# Designing a minibinder against a class IV adenylate cyclase

The target is a class IV adenylate cyclase from Bacillota.

Target sequence: MEKELEIKILNIDFKELESLLIAKGAEKIAHEDQQNIIVSSDKLHFENKGDYLRIRIVKDLLSNNLYKYLTLKRLKDNSEFRESEEYTIRFDDLENLKVILKNLGYGNFESNFKERYSYKYKNLRVDFDYWDKSSFPFDYVEVEALTRSDLDLFLKEFKISKENTTSKSIKELKEEYFKGI

Starting binder: MNLKDLTPNELVKRFMEAMDVGEPDEEEKVIIEKKAKEFFAEAKTRPDADDIARRMAVIYRILVPDGDVDKFLQ

This is the structural model for those sequences.
């Protein structure tokens, strides 16, 4: 189990932020193509509204390797900074995993593709997420830390307004974008 | 179904569906390569060709991990 505090940053110049991170000594730790498959059920529910089950397939462009992960993400706190617990396993057999999940009642699989650039900066992980436009029309930066102080100092150091931040999940943001259809 | 009639997002979605074969046998791999060639050729005819090709390359690298997407991007 890993405990994370996170915040999303939208509507800023991401190339400028990336350049500034690099200039300040951030380490590039990943460049990935990802398929994110949200697993759900019509009848079964997770304990909390913000919880989700995800299959993630990662093509690591630095190593050219392919990795597959199953993650249960559980929401603990959704105030100013999103706090969650993650339970992740690595697996190889996607088709059998889907059959197992479907037979347990989790037969809905929604695929979304994105490209991710990841940096380590001090005690923070900074992920630049570029979603395929057919899935989600917004790009964002996600900042993850163990402490709220580290997140607050990051926002101050990079002069990021609280107006450009959100603790909402990608699912919540997607729902807000498509409302009124 | 004529690829020329699809919007950019519909084209990419159809490409994803066409590449998502799971574990293809040798005959299916030939079909996948033929379809990829058709989709990338259609993408090249569009005003937003570079964006569509980049998006399909992301999908191809994941769904056809043993394939060589670069031959379609030339």
């Amino acid at each position: 189990m890993e405990k994370e505090l996170e915040i999303k940053i939208l509507n800023i110049d991401f190339k400028e932020l990336e350049s500034l991170l690099i200039a300040k000594g951030a380490e590039k730790i990943a460049h990935e193509d990802q398929q994110n498959i949200i697993v759900s059920s019509d009848k079964l529910h997770f304990e909390n509204k913000g919880d989700y089950l995800r299959i993630r397939i990662v093509k690591d462009l630095l190593s050219n390797n392919l990795y597959k992960y199953l993650t249960l993400k559980r929401l603990k706190d959704n105030s100013e900074f999103r706090e969650s617990e993650e339970y992740t396993i690595r697996f190889d057999d996607l088709e059998n995993l889907k059959v197992i999940l479907k037979n347990l009642g989790y037969g809905n699989f929604e695929s979304n593709f994105k490209e991710r650039y990841s940096y380590k900066y001090k005690n923070l992980r900074v992920d630049f997420d570029y979603w395929d436009k057919s899935s989600f029309p917004f790009d964002y930066v996600e900042v993850e830390a163990l402490t709220r102080s580290d997140l607050d100092l990051f926002l101050k150091e990079f002069k990021i307004s609280k107006e450009n931040t959100t603790s909402k999940s990608i699912k919540e943001l997607k729902e807000e974008y498509f409302k009124g259809i | 179904m004529n690829l020329k009639d699809l919007t950019p997002n519909e084209l990419v979605k159809r490409f994803m569906e066409a590449m998502d074969v799971g574990e293809p046998d040798e005959e299916e791999k030939v079909i996948i390569e033929k379809k990829a060639k058709e989709f990338f050729a259609e993408a090249k005819t569009r005003p937003d060709a570079d964006d569509i090709a980049r998006r399909m390359a992301v999908i191809y690298r994941i769904l056809v991990p043993d394939g060589d997407v670069d031959k379609f991007l030339q």

All structures and binding outcomes here are computed predictions, not laboratory measurements.

## The binder's loop and first helix

The first candidate changes binder glycine 22 to aspartate and aspartate 51 to glutamate, and is predicted to be deleterious. Gly22, in a loop, only grazes target Glu95. Asp22 presses against it, so repulsion between the two acids is a plausible cost. Position 51, in the third helix, has no lasting target contact in either form. The starting design stays.

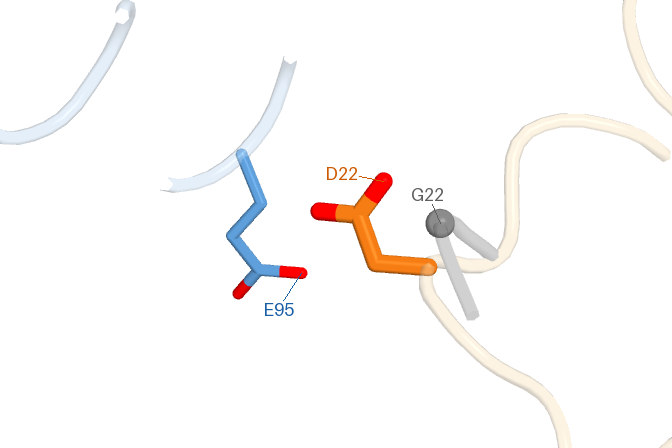
Glycine 22 to aspartate beside target Glu95, with the old residue in gray, the new in orange and the target in blue. Throughout, dashed lines are the polar contacts of just the one model drawn; the text counts only contacts that most of the models share.

Changing lysine 13 to arginine and methionine 16 to glutamine gives a predicted gain. Lys13 had no stable partner, whereas Arg13 hydrogen-bonds to target Asn112, Ser135 and the Ser111 backbone, and rests against Ser134. Gln16 keeps methionine's contact with target Phe113. Arginine's several hydrogen-bond donors seem suited to this polar patch, though neither change is tested alone. Both carry forward.

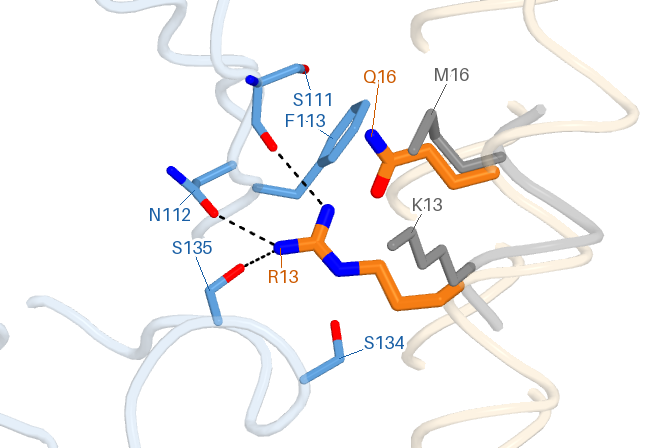
Lysine 13 to arginine and methionine 16 to glutamine, with target Ser111, Asn112, Phe113, Ser134 and Ser135.

## The third helix and the target's strands

With binder isoleucine 62 changed to histidine, computed binding goes down sharply. Ile62 nestles against target Asp33, Gln34, Gln35, Ile57 and Phe113. The model cannot place the histidine candidate reliably, so there are no new contacts to read. A polar ring probably fits poorly between the hydrophobic Ile57 and Phe113.

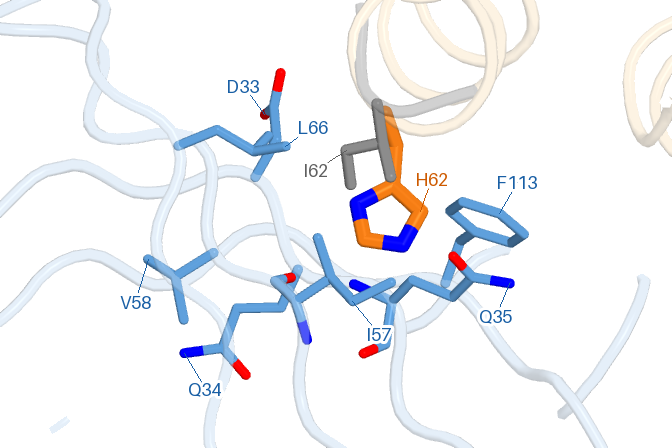
Isoleucine 62 to histidine, overlaid on the earlier pose near target Asp33, Gln35, Ile57 and Phe113.

The next candidate changes asparagine 9 to aspartate, valine 58 to arginine and isoleucine 59 to phenylalanine, and comes out behind in the prediction. Position 9 trades contact with target Ser134 for a salt bridge to Lys133, and binder Phe59 touches target Asp132 as well as Phe113. Binder Arg58 forms a salt bridge to target Glu115, while binder Arg54 loses its own. These mostly reasonable contacts do not explain the loss.

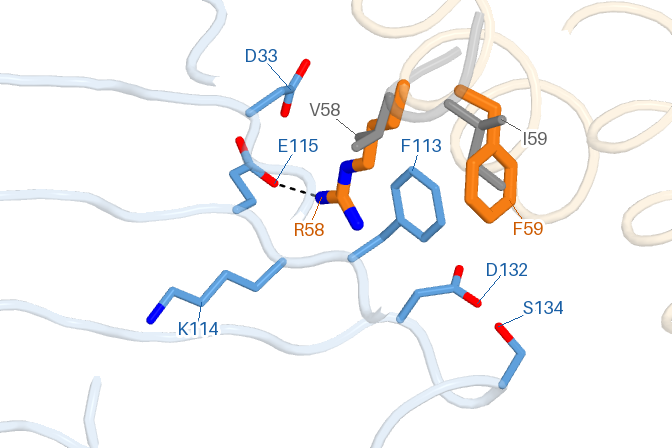
Valine 58 to arginine and isoleucine 59 to phenylalanine, with target Asp33, Phe113, Glu115 and Asp132.

Arginine 13 to methionine with isoleucine 62 to arginine is a large predicted loss. No dependable complex emerges. Methionine cannot supply the side-chain hydrogen bonds of binder Arg13, and Arg62 would bring a charge up to target Ile57 and Phe113. Either could be responsible.

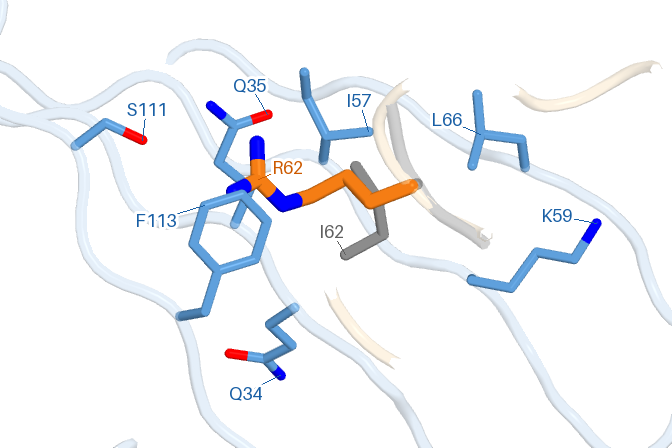
Isoleucine 62 to arginine, overlaid on the earlier pose near target Gln35, Ile57, Lys59 and Phe113.

Changing arginine 55 to histidine and valine 58 to alanine makes the binder much less likely to bind, by the model, and leaves its placement uncertain. In the best design so far, Arg55 forms a salt bridge with target Asp132, and Val58 lies against target Asp33, Phe113 and Glu115. Histidine is shorter and mostly uncharged, and alanine covers less surface, so both interactions may suffer.

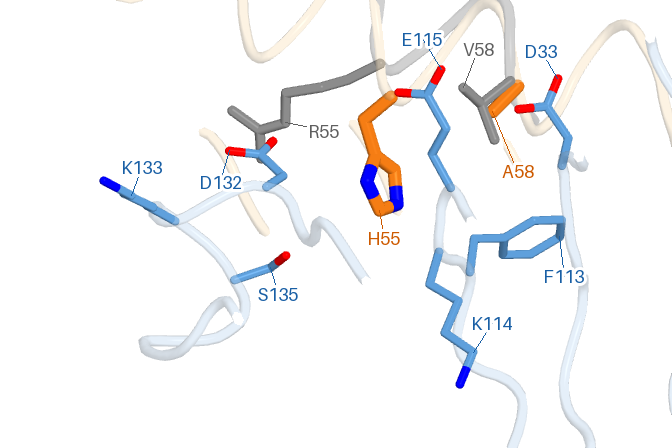
Arginine 55 to histidine and valine 58 to alanine, with target Asp33, Phe113, Glu115 and Asp132.

Together, glutamate 23 to arginine, valine 58 to alanine and isoleucine 59 to lysine are predicted to be strongly deleterious. Only the old contacts can be trusted here. Binder Glu23 just brushes target Glu95, while binder Val58 and Ile59 both cover target Phe113. Shrinking one and charging the other may undo that hydrophobic packing.

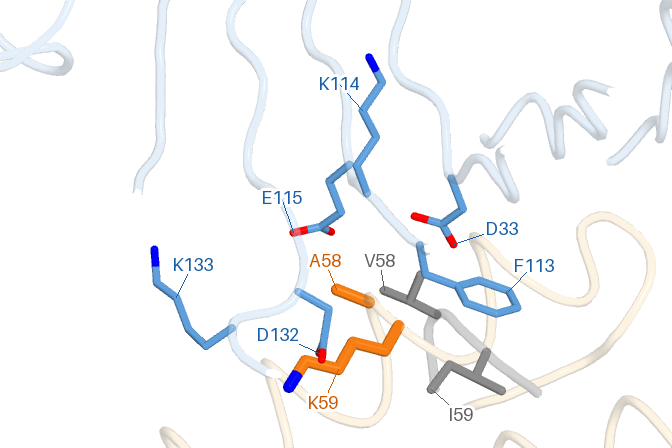
Valine 58 to alanine and isoleucine 59 to lysine, overlaid on the earlier pose near target Asp33, Phe113, Glu115 and Asp132.

A candidate with glutamate 23 to alanine, arginine 55 to lysine and arginine 61 to phenylalanine falls far behind in the prediction, with no well-defined binding mode. Two salt bridges are at stake: binder Arg55 to target Asp132, and binder Arg61 to target Asp33. Lysine keeps the charge with less reach, and phenylalanine removes it, but their effects cannot be separated.

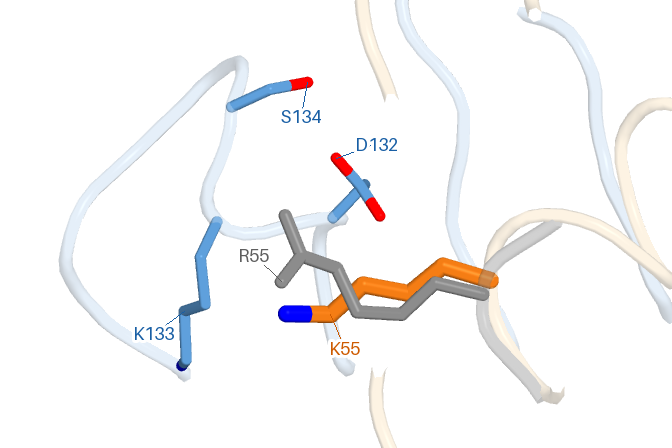
Arginine 55 to lysine, overlaid on the earlier pose near target Asp132, Lys133 and Ser134.

When valine 58 alone changes to lysine, computed binding goes up. Lys58 still lies against target Asp33 and turns valine's simple contact with Glu115 into a salt bridge. Binder Arg54 and Arg61 lose their bridges to these acids, while binder Asn9 and Val12 gain contacts with target Lys133 and Ser134, respectively. A flexible positive side chain seems to suit this acidic spot. Arginine made the same bridge earlier, so that candidate's loss may reflect its bulkier tip or the accompanying changes. Lys58 is kept.

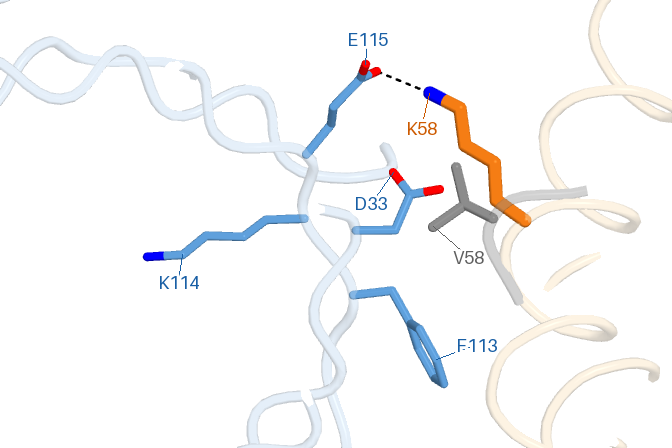
Valine 58 to lysine, with target Asp33, Phe113, Lys114 and Glu115.

Changing lysine 58 to phenylalanine and isoleucine 62 to tyrosine brings a large predicted loss. The model finds no convincing arrangement of the two chains. Phenylalanine cannot form the salt bridge to target Glu115, and tyrosine may crowd the space beside target Ile57 and Phe113.

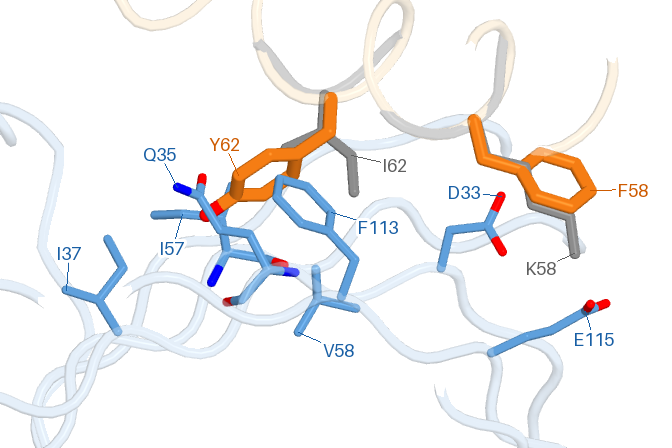
Lysine 58 to phenylalanine and isoleucine 62 to tyrosine, overlaid on the earlier pose near target Asp33, Ile57, Phe113 and Glu115.

With asparagine 9 to threonine, arginine 55 to histidine and isoleucine 59 to valine, computed binding drops steeply, and the complex is too uncertain to inspect. Previously, Asn9 touched target Lys133 and Ser134, Arg55 paired with target Asp132, and Ile59 covered target Phe113. Histidine at 55 is again a suspect, though it is not isolated.

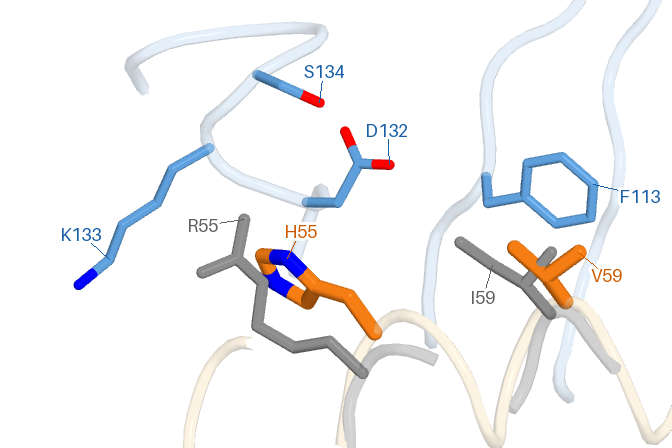
Arginine 55 to histidine and isoleucine 59 to valine, with target Phe113, Asp132, Lys133 and Ser134.

## Both helices around target Phe113 and the Asp132 loop

Glutamine 16 to histidine with lysine 58 to asparagine is predicted to be strongly deleterious. His16 stays on target Phe113 but lacks the hydrogen bond to the target's Ser111 backbone that Gln16 makes in the best design so far. Binder Arg13 also loses its bonds to the target backbone. Asn58 touches target Asp33 but gives up the Glu115 bridge. The salt bridges of binder Arg54 and Arg61 return, apparently without compensating.

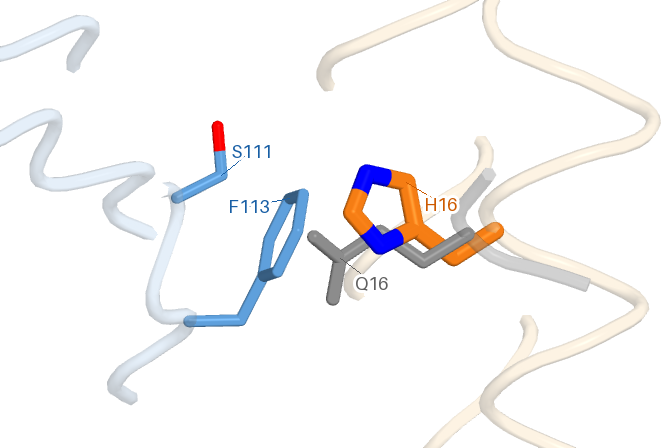
Glutamine 16 to histidine, with target Ser111 and Phe113.

Changing glycine 22 to serine, arginine 55 to lysine and isoleucine 59 to valine leaves the candidate far behind in the prediction. The binder sits differently: Val59 still meets target Phe113, but neither Ser22 nor Lys55 has a consistent partner. The missing bridge to target Asp132 suggests that positive charge alone may not suffice at binder position 55.

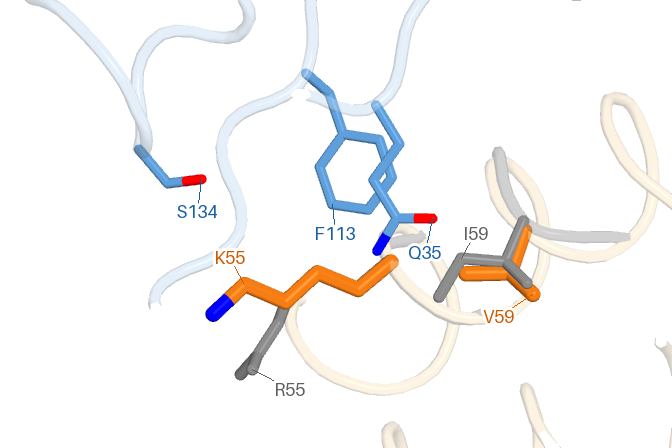
Arginine 55 to lysine and isoleucine 59 to valine, with the old binder overlaid on the new pose near target Gln35, Phe113 and Ser134.

Arginine 13 to tyrosine, glutamine 16 to histidine and isoleucine 62 to phenylalanine make binding less likely, by the model. Tyr13 only skims target Ser134, giving up arginine's hydrogen bonds, and His16 touches target Ser111 and Phe113 without glutamine's bond. Phe62 retains most of isoleucine's neighbors, so a ring can be accommodated there, and the lost hydrogen bonds may matter more.

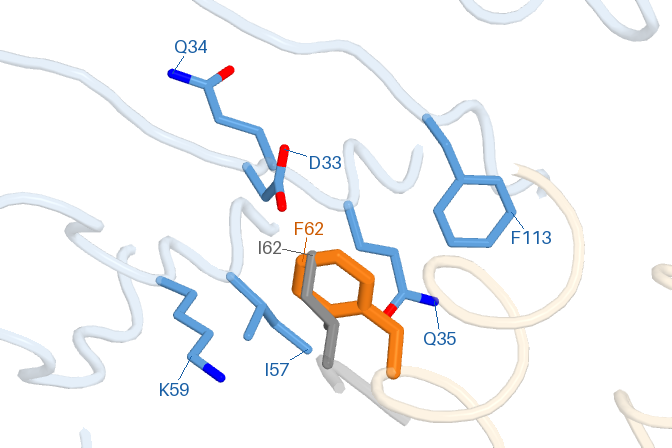
Isoleucine 62 to phenylalanine, with target Asp33, Gln35, Ile57 and Phe113.

Changing asparagine 9 to glutamate and glutamine 16 to glutamate produces a large predicted loss. Glu9 hardly reaches target Lys133 and Ser134, while Glu16 still hydrogen-bonds to target Ser111. Target Lys133 gains a salt bridge with binder Asp51 but also lies close to the like-charged binder Arg55. Binder Val12 loses its contact and Arg13 its bonds to the target backbone, so the cost may come from disturbing neighbors.

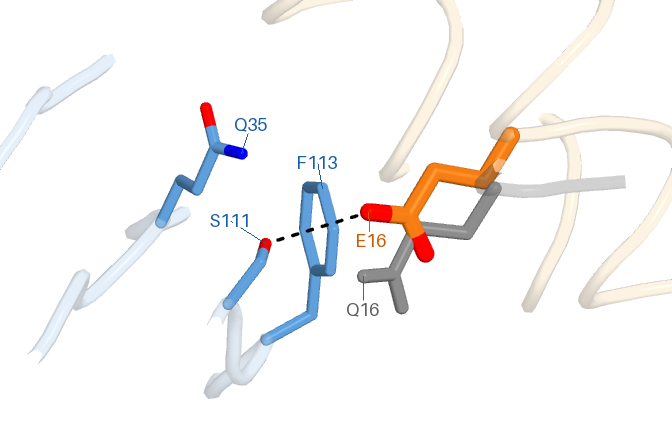
Glutamine 16 to glutamate, with target Gln35, Ser111 and Phe113.

For arginine 13 to alanine with arginine 55 to asparagine, computed binding goes down. The binder adopts another pose, in which Ala13 has no stable partner and Asn55 merely grazes target Phe113. Both arginines had reached the target loop running from Asp132 to Ser134, so they may help set the binder's orientation.

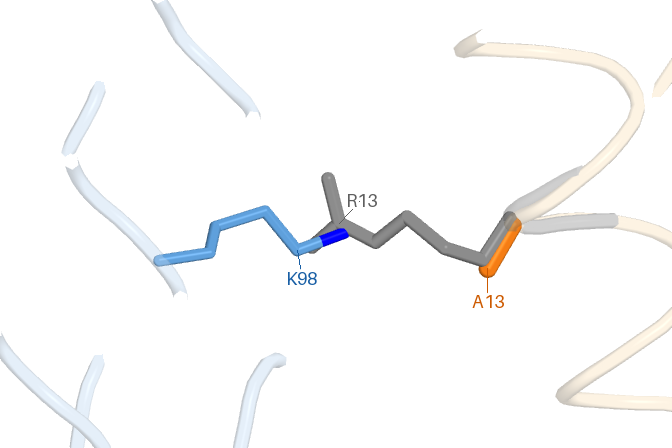
Arginine 13 to alanine, with the old binder overlaid on the new pose near target Lys98.

The candidate with glutamine 16 to leucine, aspartate 51 to glutamate and isoleucine 62 to valine comes out ahead in the prediction. Leu16 rests on target Asn112 in place of glutamine's contacts with Ser111 and Phe113. The smaller Val62 keeps target Asp33, Ile57, Lys59 and Phe113 as neighbors, and Glu51 remains unengaged. Meanwhile, binder Asp20 gains a hydrogen bond to target Gln35 and a salt bridge to target Lys98. Repacking may let the binder's loop engage, but no single change can take the credit. All three carry forward.

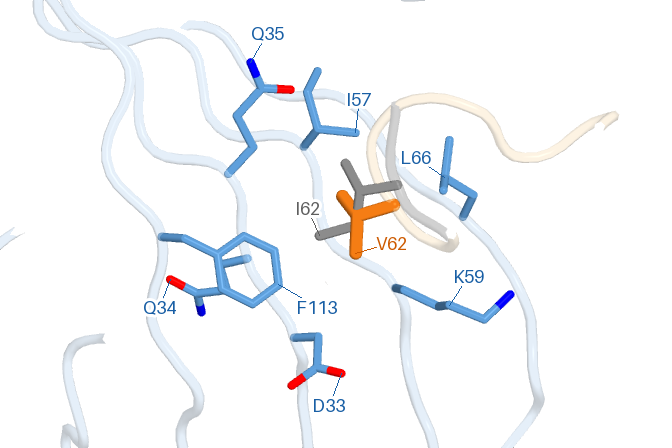
Isoleucine 62 to valine, with target Asp33, Ile57, Lys59 and Phe113.

Changing arginine 55 to glutamate is predicted to be strongly deleterious, and the model no longer settles on a complex. This change isolates binder position 55. An acid replaces the positive partner of target Asp132, probably turning attraction into repulsion. Arg55 stays.

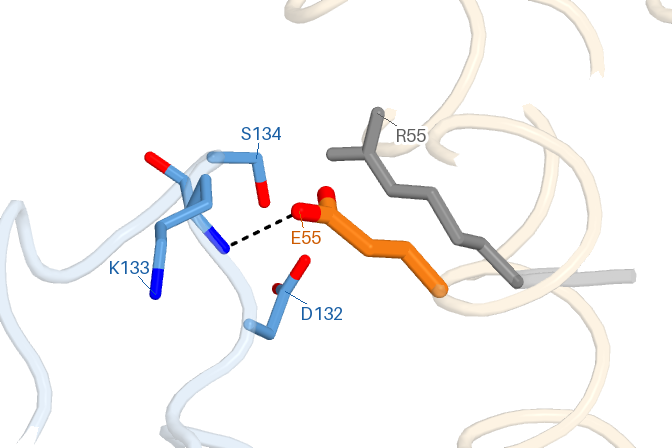
Arginine 55 to glutamate, with target Asp132, Lys133 and Ser134.

## The whole interface

The best design overall carries lysine 13 to arginine, methionine 16 to leucine, aspartate 51 to glutamate, valine 58 to lysine and isoleucine 62 to valine. It shows a large predicted gain over the start, and its interface is modelled with confidence.

Final binder: MNLKDLTPNELVRRFLEAMDVGEPDEEEKVIIEKKAKEFFAEAKTRPDADEIARRMAKIYRVLVPDGDVDKFLQ

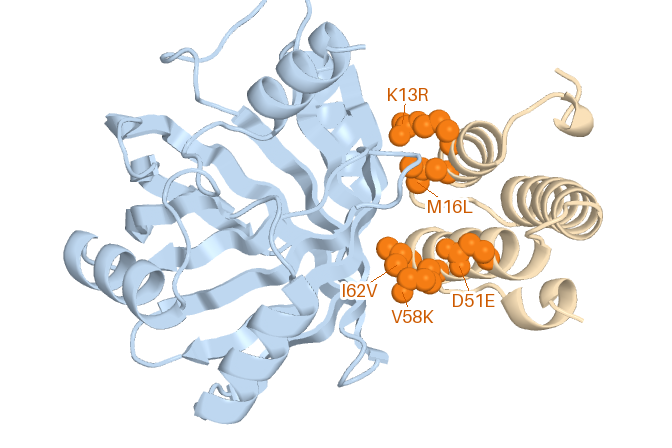
The final complex, with the target in pale blue, the binder in pale orange and side chains that differ from the start as orange spheres.

The predictions favor compact hydrophobic side chains around target Phe113 and Ile57: isoleucine at binder position 59, and valine or isoleucine at 62. Beside these, they favor long positive side chains facing the target's acids, with Arg55 reaching Asp132 and Lys58 bridging both Asp33 and Glu115 in the final model.

On the binder's first helix, the favored design uses Arg13 to hydrogen-bond with target Asn112 and the Ser111 backbone, and Leu16 to lie against Asn112, although both arrived alongside other changes. Binder Asp20 links the loop to target Gln35, Ser111 and Lys98. Binder Glu51 has no evident interface role.

The predictions argue most directly against histidine at binder position 62 and glutamate at 55. Combined changes also caution against other replacements for Arg13 or Arg55, uncharged substitutes at 58, bulky or charged residues at 59 and 62, and added acids at 9, 16 or 22.